Student: Amid the glutamates on one helix of this target sits a phenylalanine. The protein is acyl carrier protein from Nitrospirota, with this sequence: MTDRAITSKIIHALADYLKLDAASITESHHLRDDLGLDSVAVIELLFEIEERFKIQIPDQDLPGLSTVGSVAAYVQQRLAPTKPAPSHKPKKSAPTSKKKKKR

The starting design is a 79-residue minibinder: NEEEELEEEIEEIVEEVAEELLEEFGEDVVTSVYRVVRRHKRRLRRLKSRRARRRFWRRLRRFLRRILRIFRRLFAANQ

Here is the predicted structure of the unmutated complex.
């Protein structure tokens, strides 16, 4: 699932919940201050995101999820494997260490 | 049976959440809690299996307890 697809799904879920046009919602919007969600509505939204994306959001991560973009980035990180560029690096480090130990 | 016990527990938790949130956070929060519960109960009516209904009640219970935990943390942090 692409990062853009994740962001779009979150925006459409917000639009459905708030009865707004999805085009009126941007990543910079604050869930409470710009979109008018109360605290219960934010928690419910995040609960639905957990179900839709099959992730679990610990309570301690909730304070950082104040904007549409922060929610999208959180979900992207939880679902995404390592990006192609970063995934090339770990193999170089790990094989060298294993050769010294595993023989 | 277990589903009836879960349903009664949920109703008690909803009242406890509403009363605690009303005191600290006002009527709008309480209205939101009742709206969420009502919406979830409508979804429950579509579930035909007793096992599916019990699983759904357990998820709703977890959601409500999460709300209590979060709001208690917010209140304590502001003290």

How do they meet?

Tutor: Every structure and outcome here is a computed prediction, with no laboratory measurement behind it. That phenylalanine, F47, forms a hydrophobic strip with the target's V40, I43 and L62, bordered by acidic residues. The binder lays its second and third helices against it.

Student: Do D28I and F63Y together make it a weaker binder?

Tutor: Yes, it is predicted to be weaker. Originally, binder D28 only grazes target D38, while F63 rests against target I43, E44 and F47. The mutant has no reliable modelled placement, so contacts cannot apportion the blame. Neither mutation is kept.

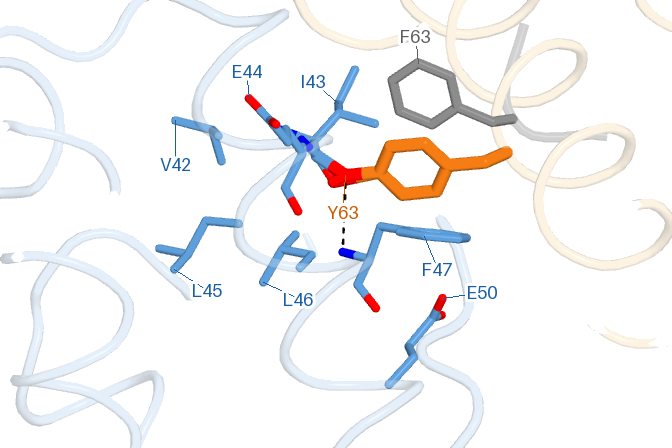
F63Y, with the old side chain gray, the new one orange, and target residues including I43, E44 and F47 blue. In every panel, a dashed line is a polar contact in that particular model; the discussion ignores those that don't recur across predictions.

Student: Does I67F make the binder stickier?

Tutor: No, it is modelled as about equally sticky. On helix 3, isoleucine touches target I43, and phenylalanine also reaches V40. Binder F71 shifts from target V40 to I43, while binder R35 and H40 gain polar links to target D38 and E44. This brings no clear advantage, so I67 stays.

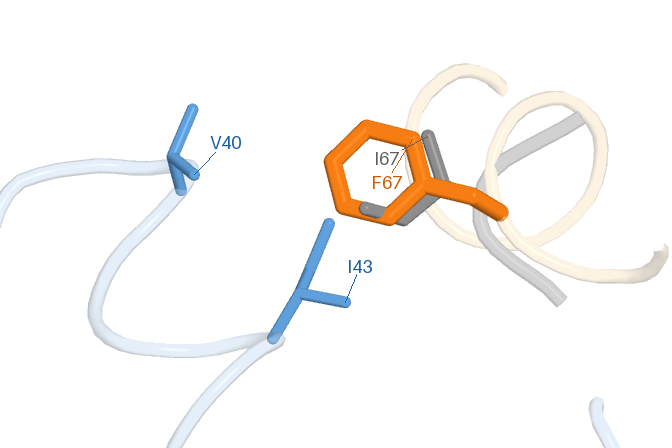
I67F beside target V40 and I43, with the old binder overlaid on the new pose.

Student: Will T31N let the binder engage the target more strongly?

Tutor: Yes, more strongly, according to the prediction. Neither residue at this helix 2 position keeps a steady contact with the target, so the contacts leave the gain unexplained. This mutant becomes the running best.

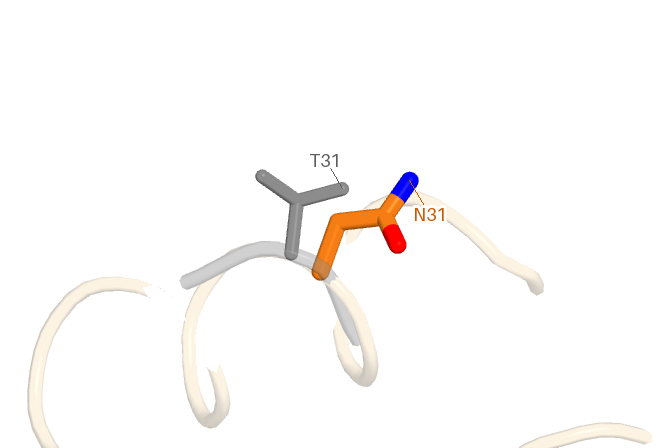
T31N, with no target residue near enough to be drawn.

Student: What is your best estimate: does F63Y alone strengthen, weaken or preserve binding?

Tutor: It weakens it, by this estimate. Tyrosine keeps this helix 3 position's packing against target I43, E44 and F47, and adds a hydrogen bond to the backbone of V40. Burying a hydroxyl may cost more than that bond repays. The mutation is dropped.

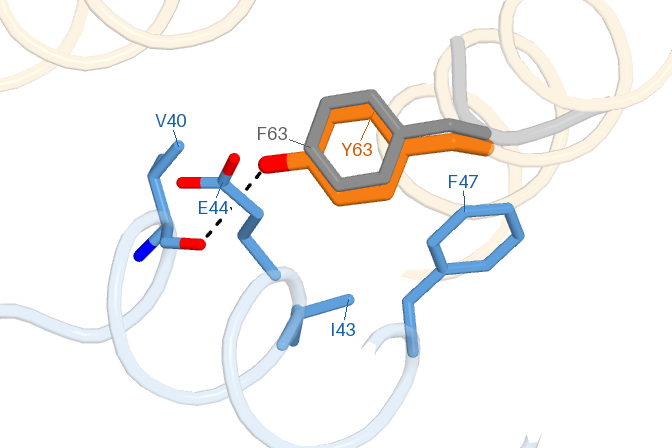
F63Y among target V40, I43, E44 and F47.

Student: Which direction does binding move with S32I and R43Y?

Tutor: Sharply downward, in the prediction. Beforehand, on helix 2, S32 hydrogen-bonds to target D38 and touches V40, while R43 forms a salt bridge with target E48. Isoleucine lacks the hydroxyl and tyrosine the charge, but the mutant cannot be placed with confidence, so the cause is uncertain. Both are discarded.

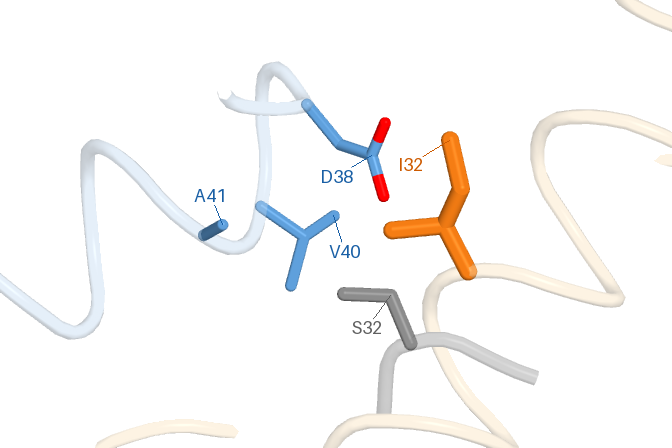
S32I near target D38, V40 and A41.

Student: Does F63H make this a weaker binder?

Tutor: Yes, weaker, as computed. Histidine still touches target I43 and F47 but loses E44, and binder R62 comes away from target F47. As with tyrosine, a more polar ring seems to suit this largely hydrophobic spot poorly. The running best is unchanged.

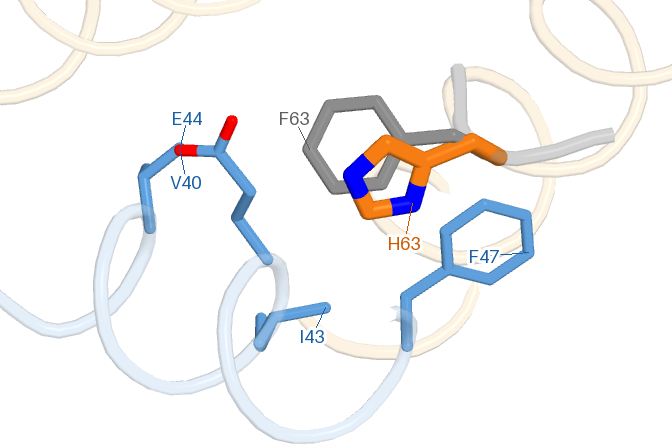
F63H with target V40, I43, E44 and F47.

Student: Does R43N make the binder stickier?

Tutor: No, it is expected to be about equally sticky. Asparagine gives up the salt bridge to target E48 and finds no lasting partner, while binder R55 gains a bridge to target E51. Either the old bridge matters little or the new one compensates. R43 stays.

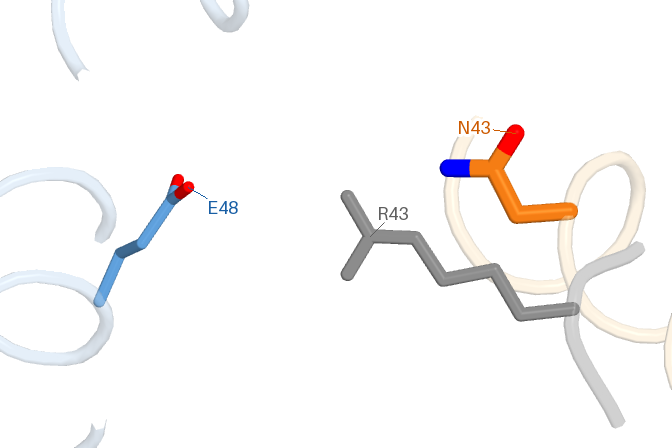
R43N beside target E48.

Student: Will R66I let the binder engage more strongly?

Tutor: No, less strongly, in the model. From helix 3, arginine pairs with target E50 and D59 and hydrogen-bonds to the backbone of I57. Isoleucine merely leans against target D59 and L62. Binder R62 picks up target E50, but that apparently cannot replace a long, positive side chain tying this acidic patch together. R66 is retained.

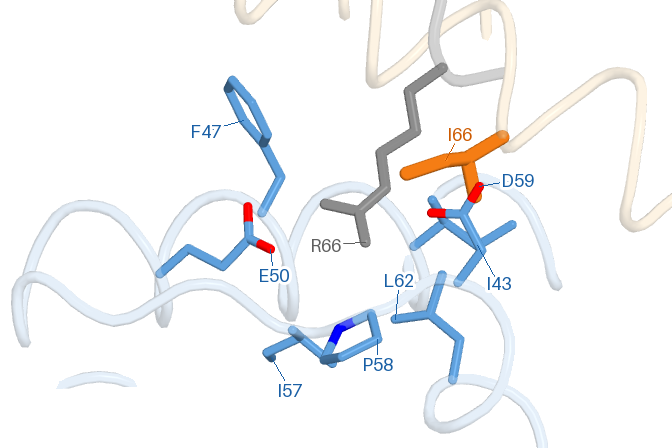
R66I with target residues including E50, I57, D59 and L62.

Student: Would you estimate that F71Y strengthens, weakens or preserves binding?

Tutor: It preserves it, by this estimate. Phenylalanine on helix 3 sits against target V40, whereas tyrosine only brushes S39, V40 and I43. Close packing here may contribute little. The mutation is not carried forward.

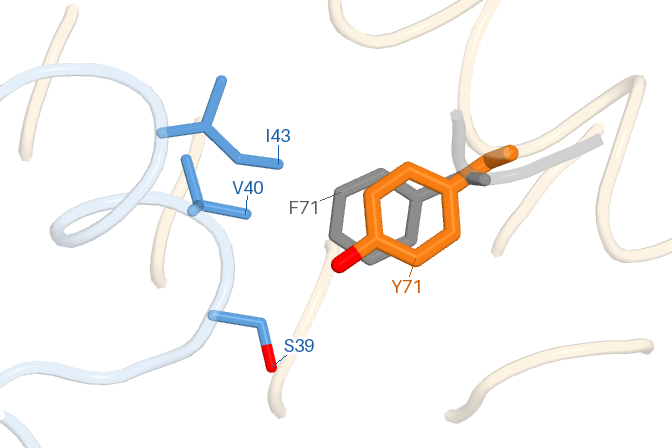
F71Y near target S39, V40 and I43.

Student: Which way does binding move with R55Y?

Tutor: Upward, as predicted. In the running best, this helix 3 arginine has no consistent partner on the target, whereas tyrosine hydrogen-bonds to target E51. Its stiffer side chain may hold a donor in place better than flexible arginine does. R55Y joins T31N in the running best.

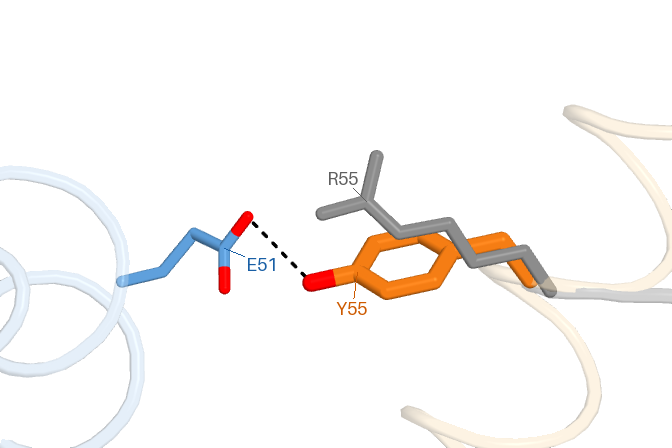
R55Y beside target E51.

Student: Does R69T make this a weaker binder?

Tutor: Yes, the prediction is weaker. Arginine on helix 3 forms a salt bridge with target D59, which short, neutral threonine scarcely reaches. Binder H40 also loses its hydrogen bond to target E44. The missing charge pair is a plausible cause, and R69 stays.

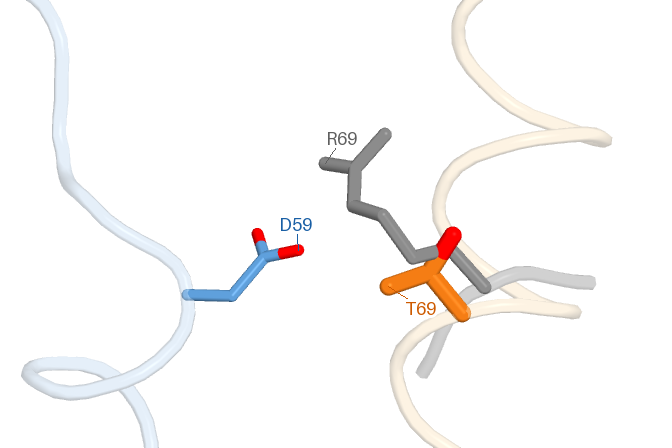
R69T beside target D59.

Student: Does S32K make the binder stickier?

Tutor: No, far less sticky, as modelled. Lysine still touches target V40 and replaces serine's hydrogen bond to D38 with a salt bridge, but the binder shifts. Binder H40 trades its bond to target E44 for contact with F47, Y55 loses target E51, and I70 loses target D59. The position probably needs a small residue, which would also fit the mutant containing S32I. Serine is kept.

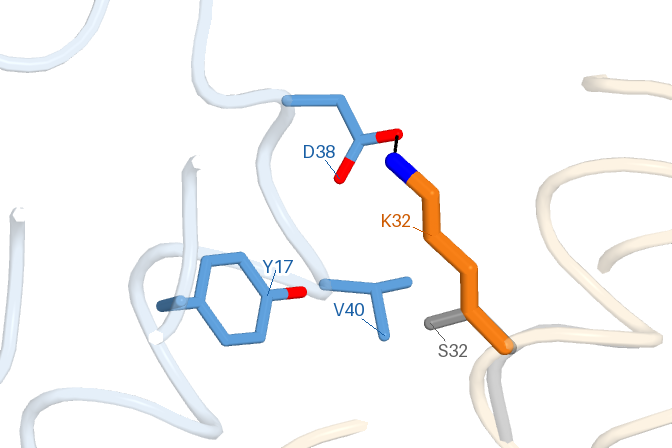
S32K with target Y17, D38 and V40, the old binder overlaid on the new pose.

Student: Will H40W and F63L together let the binder engage more strongly?

Tutor: Yes, more strongly, by prediction. On helix 2, tryptophan keeps histidine's hydrogen bond to target E44, and its larger ring also lies against F47 and E48. Leucine retains phenylalanine's contacts with target E44 and F47 but loses I43. Being smaller yet still nonpolar, it may leave room for tryptophan, though neither mutation is tested alone, so neither earns separate credit. Both enter the running best.

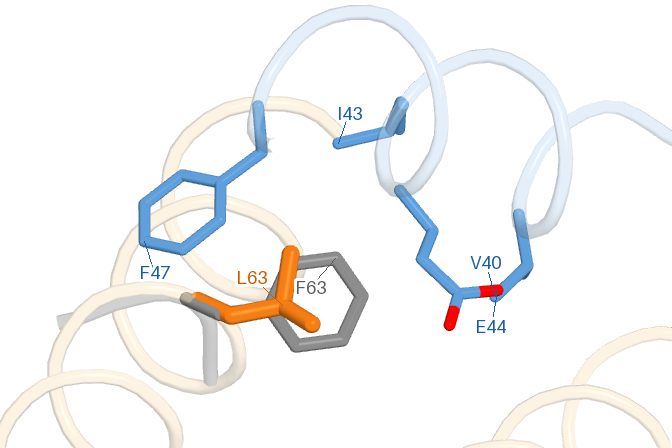
F63L among target V40, I43, E44 and F47.

Student: By your best estimate, does V36L strengthen, weaken or preserve binding?

Tutor: It is expected to preserve it. Valine and leucine both rest against target E44 from helix 2, and the extra carbon finds no new partner. V36 remains.

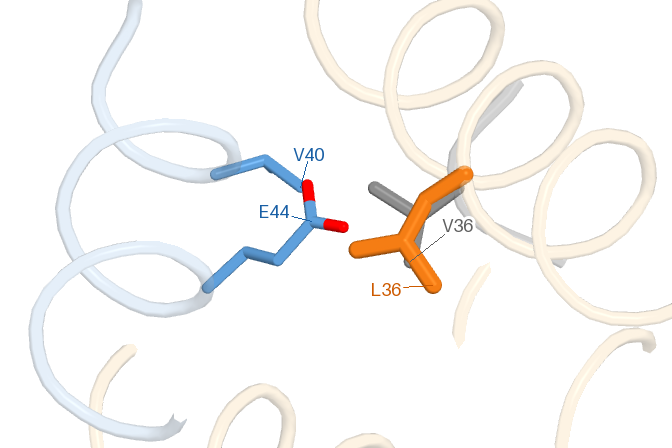
V36L near target V40 and E44.

Student: Which direction does binding move with Y34R and I67V?

Tutor: Nowhere; predicted binding stays about flat. Neither residue at binder position 34, on helix 2, holds a contact with the target. Valine at 67 keeps target I43 and adds V40. Taken with I67F, this suggests that the position accepts hydrophobic residues of several sizes. Neither mutation is kept.

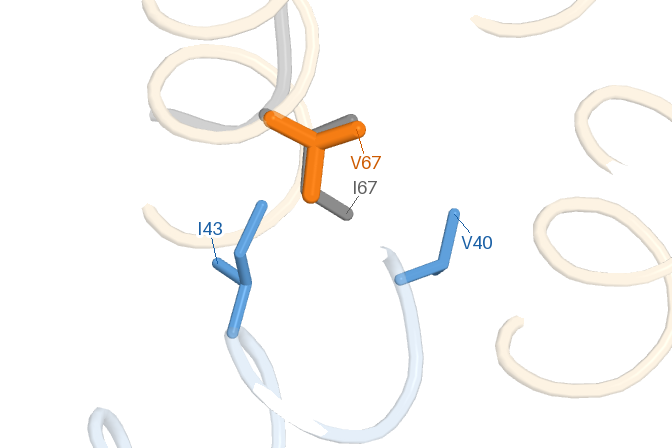
I67V beside target V40 and I43.

Student: Does V30A make this a weaker binder?

Tutor: No, computed binding is essentially unchanged. This helix 2 position has no persistent target contact before or after. Binder F71 gains contacts with target S39 and I43, without evident benefit, so V30 stays.

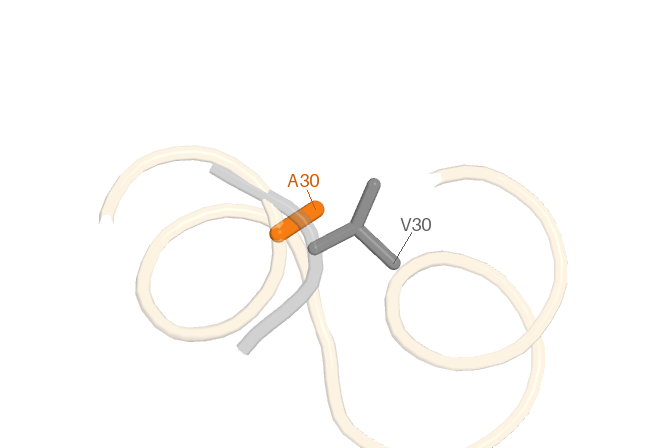
V30A, with no target residue close enough to be shown.

Student: Which design is best overall?

Tutor: The one carrying T31N, H40W, R55Y and F63L. It is predicted to bind far better than the start, and its interface is modelled with confidence: NEEEELEEEIEEIVEEVAEELLEEFGEDVVNSVYRVVRRWKRRLRRLKSRRARRYFWRRLRRLLRRILRIFRRLFAANQ

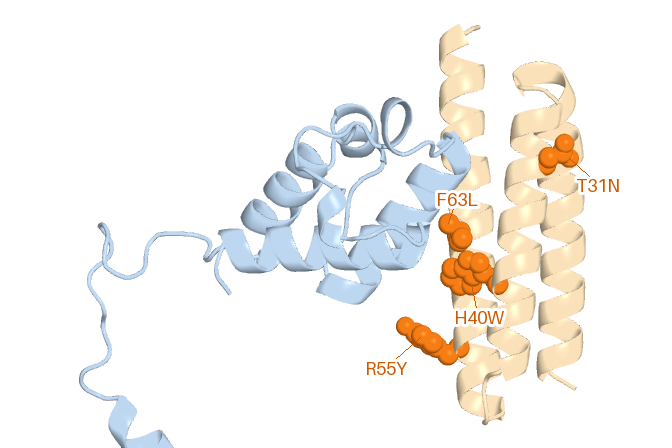
The whole final complex, with the target pale blue, the binder pale orange, and side chains that differ from the start as orange spheres.

Student: So what does this target want from a binder?

Tutor: The predictions favor a nonpolar center with well-placed polar partners around it. Binder W40 and L63, favored as a pair, cover target F47, with W40 also hydrogen-bonding to target E44. Binder V33, I67, I70 and F71 cover the target's V40, I43 and L62, and binder positions 36, 67 and 71 tolerate some variation.

At the acidic border, they favor arginines at binder positions 66 and 69, both meeting target D59 and the first also E50. They also favor tyrosine at 55 facing target E51, and a small hydrogen-bonding serine at 32 facing target D38. Asparagine at binder position 31 helps for reasons the contacts do not show, while the charge at 43 appears dispensable.

They argue against larger residues at binder position 32, polar rings at 63, and removing the positive charge at 66 or 69. A new hydrogen bond or salt bridge is no guarantee of better predicted binding, since the side chain must also fit its surroundings.